# Minibinder edits against a Rap1a immunity protein domain

The target is a Rap1a immunity protein domain-containing protein from Sphingomonadales.

Target sequence: MRAPLLALPFALLAASPAPAAQPGGSAFMFESGTSLLAKCRNKAPEYGLACTAYIVGVVDGIRKDLFIGRGRQVCWPDRMSADDARRTVVAYLERWPDQRRSPASVLVSVALNDRYPCQK

Starting binder sequence: SKEERIAELNAQLNGAIYDRIMLNNKAHKLQDEGKALQAKIEKGEVPNEEEGLAEFARKAAEILKKIAQMGELRKIEAELEKQIAELEAQ

A model of the two together, with the target as the first chain:
């Protein structure tokens, strides 16, 4: 019977401490991951349009910042479709419910960079 | 201006949130790999048990390092939020 050394550190991720109560609000954001996902899941066509438009707007904003020499490198396909971006973001938000309270613009970026990582 | 300073702090805050989330995801990937390695060790399916245990220990140490880095980022996030709130109250 092996000693239980193998279990100790992997329990820490499940018990990661909640951040201390934070003073004041972060700056205004139009969407959280929660509100974006709710729009993406809604069957009404106006919410599908809102979901896709938000995601594409974030993508275009990030690419504009990179074009003017600002922001983090991305390795997204040149011709990534709106539907591919939407599917990637929705799948990410469904996989990581604990992250949904973060700004949706950050989560869109993380989701796409997780799907399309820059190779070393 | 005040508005320009708030915009700069928000950019820094979003960057810190991004970094913390990326660390979290990498740590969870290491955790999944460690669990798979643990199962192989317990079944005797590794060629060298001592090397398997060493690899498991390296993954565990890397997870702990990433958890510590996330904690430092949470402190940075809290400070940035405080500075934004103070400027907005002016």
């Amino acid at each position: 019977m092996r000693a239980p050394l193998l279990a100790l550190p992997f329990a820490l991720l499940a018990a990661s401490p909640a951040p201390a109560a934070q003073p004041g609000g972060s700056a205004f954001m139009f969407e959280s991951g929660t509100s974006l996902l709710a729009k993406c899941r809604n069957k009404a066509p106006e919410y599908g349009l809102a979901c896709t438009a938000y995601i594409v707007g974030v993508v275009d904003g990030i690419r504009k910042d990179l074009f003017i020499g600002r922001g983090r490198q991305v390795c997204w396909p040149d011709r990534m479709s709106a539907d591919d971006a939407r599917r990637t973001v929705v799948a990410y938000l469904e996989r990581w419910p604990d992250q949904r309270r973060s700004p949706a613009s950050v989560l869109v970026s993380v989701a796409l960079n997780d799907r399309y990582p820059c190779q070393k | 201006s005040k508005e320009e300073r708030i915009a700069e702090l928000n950019a820094q805050l979003n960057g810190a949130i991004y970094d913390r989330i990326m660390l979290n995801n990498k740590a969870h990937k290491l955790q999944d790999e460690g669990k798979a390695l643990q199962a192989k060790i317990e079944k005797g399916e590794v060629p060298n048990e001592e090397e398997g245990l060493a690899e498991f220990a390296r993954k565990a140490a890397e997870i702990l390092k990433k958890i510590a880095q996330m904690g430092e980022l949470r402190k940075i996030e809290a400070e940035l939020e405080k500075q934004i709130a103070e400027l907005e109250a002016q």

All structures and outcomes here are computed predictions, not experimental measurements.

## Step 1: Y18->V and R74->I

The reference, meaning the best design so far, is initially the starting binder. Its Y18, in helix 1, contacts target R72, V106, S109 and V110 and hydrogen-bonds to N113. Its R74, in helix 2, grazes target P17.

Predicted affinity is much lower. I74 meets target P17, but V18 reaches only target V110, probably because valine is too short to span the surface the ring covers.

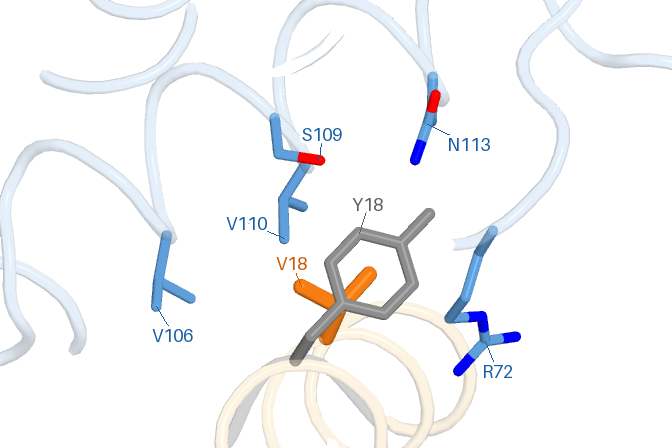
Binder Y18->V beside target R72, V106, S109, V110 and N113, with the old side chain gray, the new one orange and target residues blue. Dashes in these pictures mark polar contacts in a single prediction; the text goes by what most predictions agree on, which may be fewer bonds.

## Step 2: N25->D and G34->L

In helix 1, binder N25 hydrogen-bonds to target Y92 and Q99 and lies against W96. Binder G34 brushes target F10.

The pair is predicted to destabilize the complex severely, and no reliable binding arrangement emerges. Aspartate removes a hydrogen-bond donor and adds charge, while leucine adds bulk, so either could be responsible.

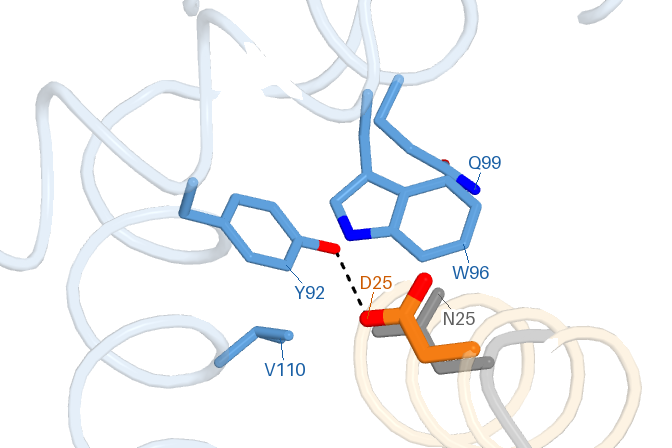
Binder N25->D near target Y92, W96, Q99 and V110.

## Step 3: Y18->F and Q31->E

Binder Y18 gives up the hydroxyl that can bond to target N113. Binder Q31, in helix 1, touches target F10 and L13 and hydrogen-bonds to the F10 backbone.

Predicted affinity is about the same, and neither edit is kept. F18 covers target R72, S109, V110 and N113, while E31 retains the glutamine's contacts. The ring appears to matter more than its hydroxyl.

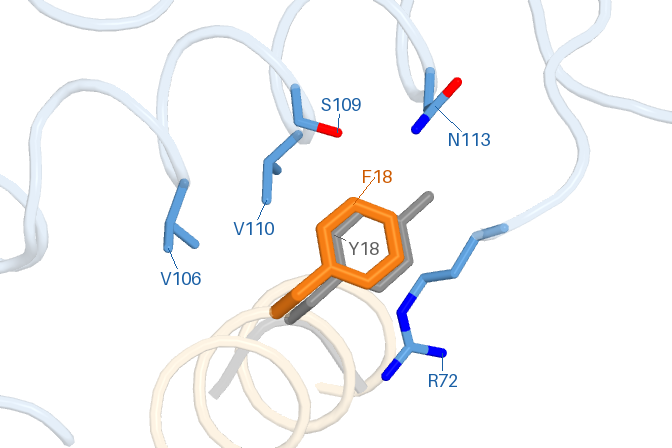
Binder Y18->F among target R72, V106, S109, V110 and N113.

## Step 4: A60->L and L64->A

Both binder residues sit in helix 2 and rest against target P9.

The complex is predicted to be about as stable as before, so the reference stands. Neither new residue holds a steady target contact, and binder I67 loses target L12. These peripheral contacts may contribute little.

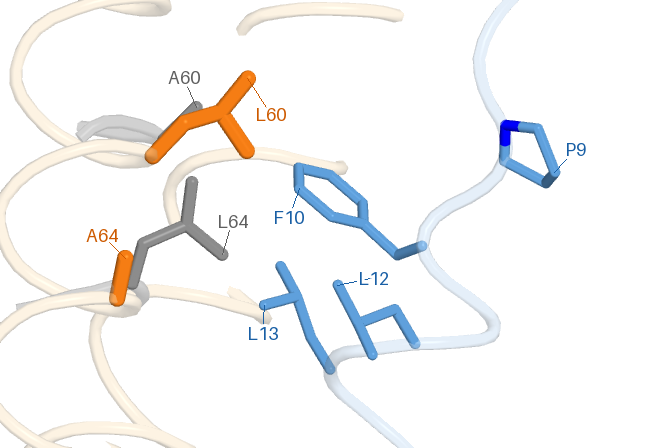
Binder A60->L and L64->A near target P9, F10, L12 and L13.

## Step 5: R74->S and K82->T

In helix 2, binder R74 only skims target P17, and binder K82 has no consistent partner.

Predicted affinity hardly moves, and the edits are dropped. S74 still skims target P17 and T82 remains free, suggesting that neither long, positive side chain is needed here.

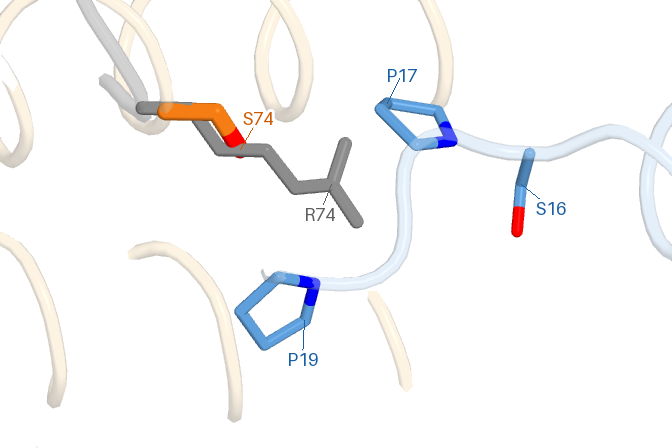
Binder R74->S near target S16, P17 and P19.

## Step 6: I21->Q and A60->V

Binder I21, in helix 1, leans on target V110, and binder A60 on target P9.

Predicted affinity falls sharply, and the binder cannot be placed with confidence. Position 60 accepts leucine in step 4, so suspicion falls on the polar glutamine beside a hydrophobic valine, though neither edit is tested alone.

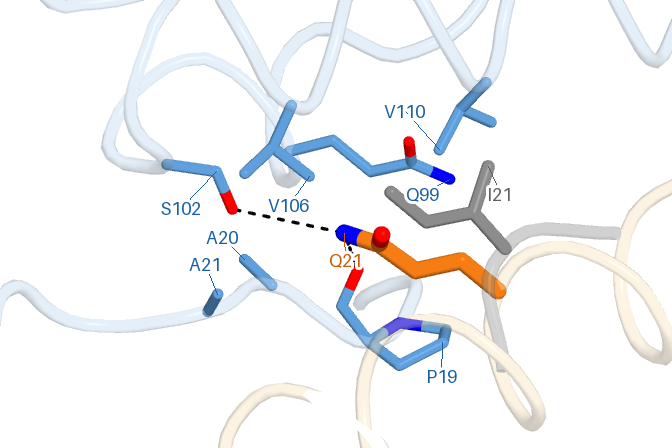
Binder I21->Q with target P19, A20, A21, Q99, S102, V106 and V110.

## Step 7: N10->V and Q31->W

Binder N10, in helix 1, just reaches target A27. Binder Q31 contacts target F10 and L13, with a hydrogen bond to the F10 backbone.

These edits are predicted to leave stability essentially unchanged and are not retained. Binder V10 and I6 gain target F28, while W31 keeps only its packing with target F10. Gains and losses may cancel.

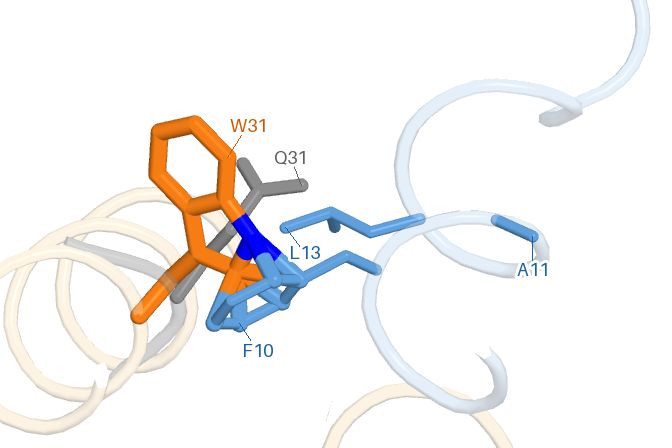
Binder Q31->W beside target F10, A11 and L13.

## Step 8: N10->Q and I21->L

Binder N10 makes only glancing contact with target A27, and binder I21 touches target V110.

The pair is predicted to stabilize the complex, and this design becomes the reference. Q10 reaches target M29, and L21 spans target Q99 and V110. Binder I17 gains target V106 and binder M22 gains N113, although binder N25 loses target W96 and Q99. A longer reach at 10 and a reshaped hydrophobic side chain at 21 may both seat helix 1 better.

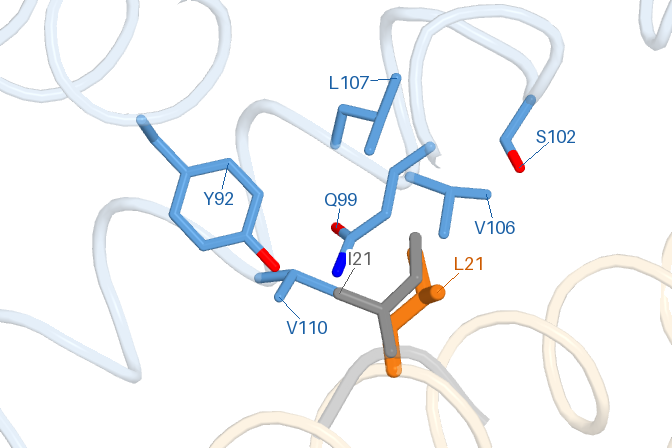
Binder I21->L among target Y92, Q99, S102, V106, L107 and V110.

## Step 9: N24->H and E88->K

Binder N24, in helix 1, lightly touches target W96 and Q99. Binder E88, near the end of helix 2, grazes target A27.

Predicted affinity is higher, and both edits enter the reference. H24 lies against target W96 and hydrogen-bonds to Q99, plausibly because histidine combines a flat ring with polar nitrogens. K88 bonds to the backbone of target S26, and binder Q10 to that of A27. Binder E81 and I84 also gain target G25, so either site could supply the benefit.

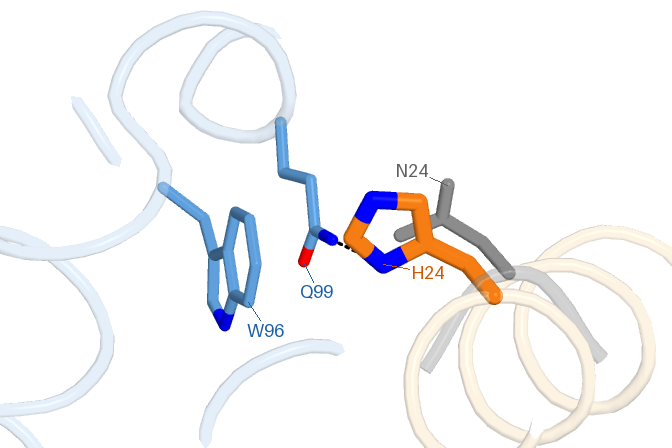
Binder N24->H beside target W96 and Q99.

## Step 10: H28->R and I84->F

Binder H28, in helix 1, contacts target L13 and W96. Binder I84, in helix 2, rests on target G25 and S26.

The edits are predicted to destabilize the complex and are discarded. R28 keeps both partners, but F84 shifts to target F28, and binder Q10 loses its bond to target A27. The larger ring may disturb the fit of this target loop.

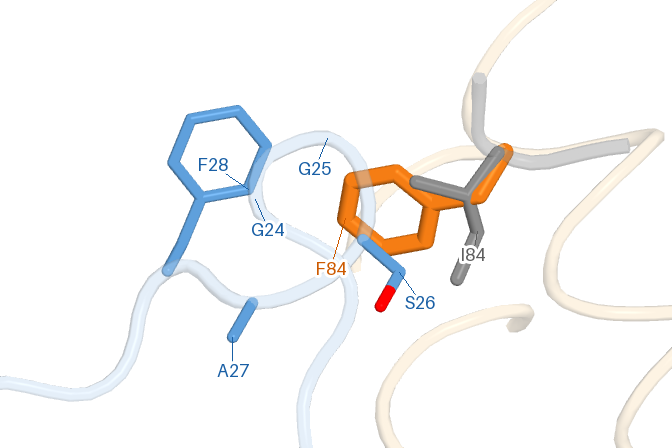
Binder I84->F near target G24, G25, S26, A27 and F28.

## Step 11: N14->F and R74->L

Binder N14, in helix 1, touches target V106, while binder R74 now contacts target A18.

Predicted affinity is lower, so the reference holds. F14 adds target M29 and P103, and L74 meets target P17. However, binder Q10 loses its bond to target A27 and binder E81 loses target G25. The added hydrophobic contact seems not to compensate for this weaker hold on the loop.

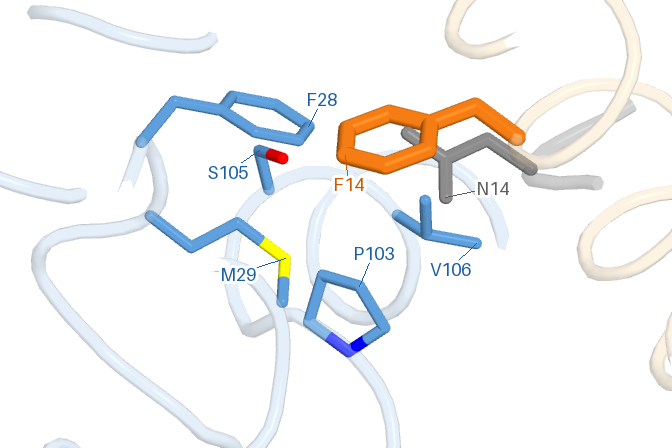
Binder N14->F among target F28, M29, P103, S105 and V106.

## Step 12: H24->W and H28->F

Both binder histidines contact target W96. H24 also hydrogen-bonds to target Q99, and H28 touches target L13.

A large destabilization is predicted, and neither edit is kept. Both new rings contact target L13 and W96, but the bond to Q99 disappears, as does binder Q10's bond to target A27. This patch may prefer compact rings with polar atoms.

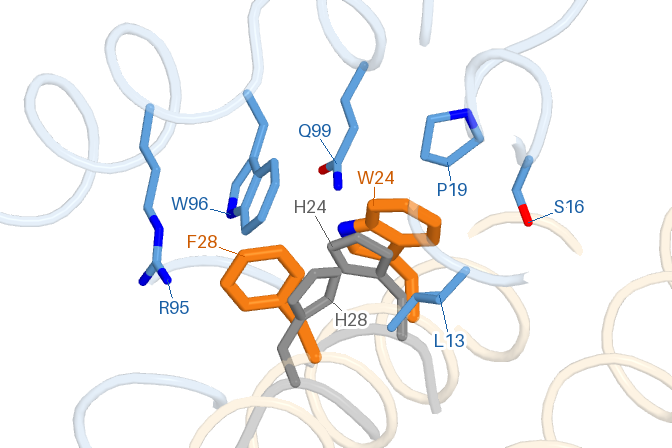
Binder H24->W and H28->F with target L13, S16, P19, R95, W96 and Q99.

## Step 13: Y18->F and K88->H

Binder Y18 lies across target R72, S109 and V110 and hydrogen-bonds to N113. Binder K88 bonds to the backbone of target S26.

Predicted affinity rises, making this the new reference. F18 retains all four partners, without the hydrogen bond. H88 bonds to the backbone of target G24, and binder E81 and A85 gain target Q22. Since Y18->F is part of a neutral pair in step 3, H88 is the likelier contributor, but the backgrounds and partner edits differ.

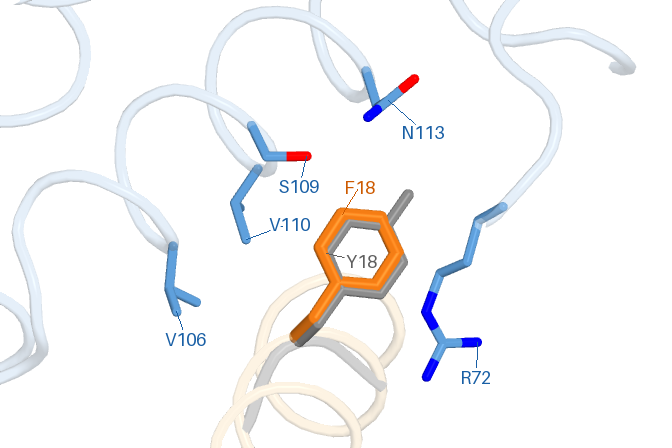
Binder Y18->F beside target R72, V106, S109, V110 and N113.

## Step 14: R74->K and H88->R

Binder R74 now brushes target S16, and binder H88 hydrogen-bonds to the backbone of target G24.

The complex is predicted to be less stable, and the reference stays. K74 remains marginal, while R88 turns to target F28. Binder A85 loses target Q22 and its backbone bond with G24. Arginine may be too long to preserve this close approach.

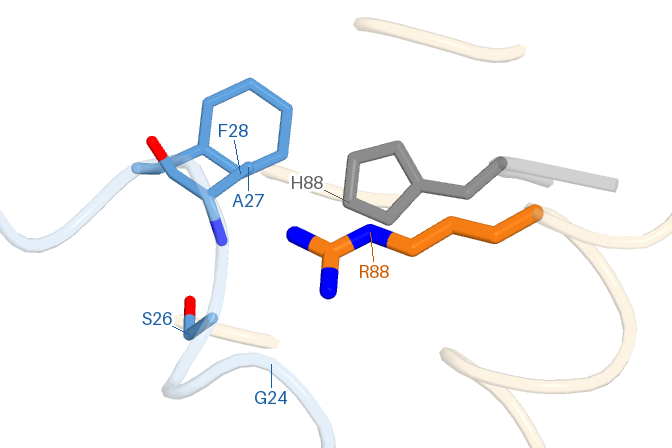
Binder H88->R near target G24, S26, A27 and F28.

## Step 15: H24->G and R74->Q

Binder H24 sits against target W96 and bonds to Q99, whereas binder R74 only grazes target S16.

Predicted affinity drops, so both edits are set aside. Neither replacement keeps a steady contact, although binder N25 regains its bond to target Q99. Losing the histidine ring is the likelier cause, and glycine may also loosen the helix.

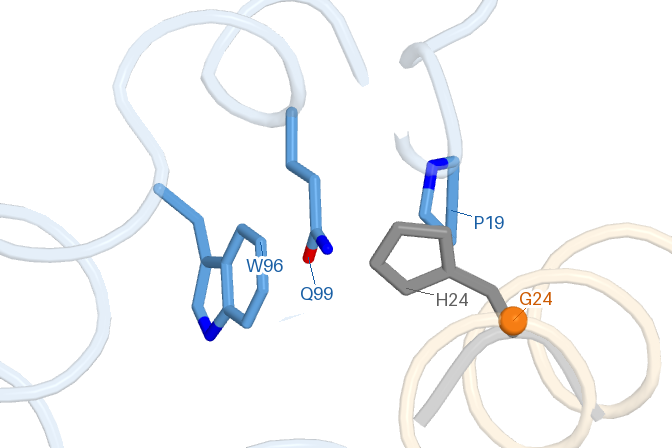
Binder H24->G near target P19, W96 and Q99.

## Step 16: A85->E and H88->E

In helix 2, binder A85 touches target Q22. Its backbone and binder H88 both hydrogen-bond to the backbone of target G24.

This pair is predicted to destabilize the complex and is not adopted. E85 has no stable contact, E88 merely skims target S26 and F28, and binder E81 and I84 lose target Q22 and G25, respectively. Glutamate cannot normally donate a hydrogen bond to a backbone carbonyl, and it may crowd the space alanine occupies.

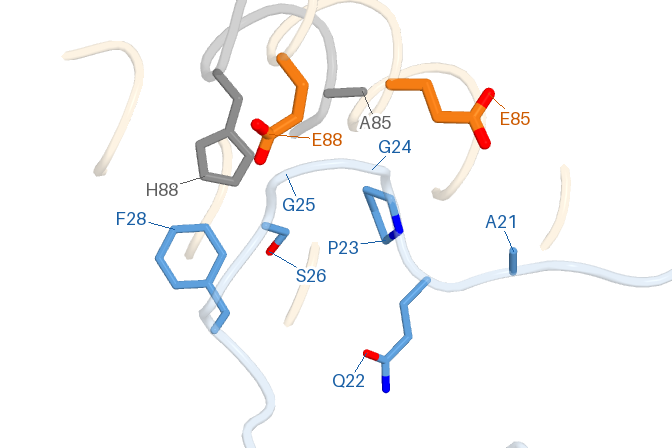
Binder A85->E and H88->E with target A21, Q22, P23, G24, G25, S26 and F28.

## The resulting design

The best design comes from step 13 and carries N10->Q, Y18->F, I21->L, N24->H and E88->H, the last by way of lysine. Its predicted affinity is much higher than the starting binder's, and its interface is modelled with confidence.

Final binder sequence: SKEERIAELQAQLNGAIFDRLMLHNKAHKLQDEGKALQAKIEKGEVPNEEEGLAEFARKAAEILKKIAQMGELRKIEAELEKQIAELHAQ

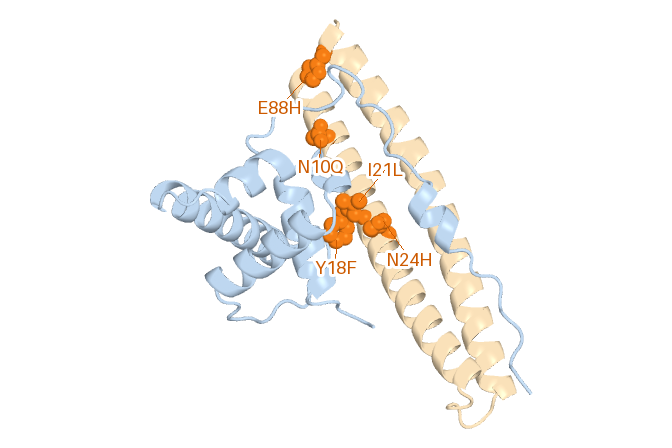
The final complex, with the target pale blue, the binder pale orange and side chains that differ from the start as orange spheres.

## What the target wants from a binder

Because edits come in pairs, individual preferences are inferences. On helix 1, the predictions favor an aromatic ring at 18 across target R72, S109, V110 and N113, and a hydrophobic leucine at 21 against V110. They also favor binder H24 and H28 beside target W96, and a neutral N25 bonding to target Y92. Binder D19 forms a salt bridge with target R72 in both the starting and final models, but is never varied.

Along the target loop from Q22 to M29, the predictions favor side chains that can bond to backbone, namely binder Q10 and H88, supported by a small A85 and an aliphatic I84. Binder positions 31, 60, 64, 74 and 82 look more tolerant in the starting design.

The predictions argue against shrinking position 18, making 21 polar, charging 25, removing the ring at 24, or placing glutamates at 85 and 88. Larger aromatics at 14, 24, 28 and 84 also accompany lower predicted affinity, each time with the loss of binder Q10's hydrogen bond to the target loop.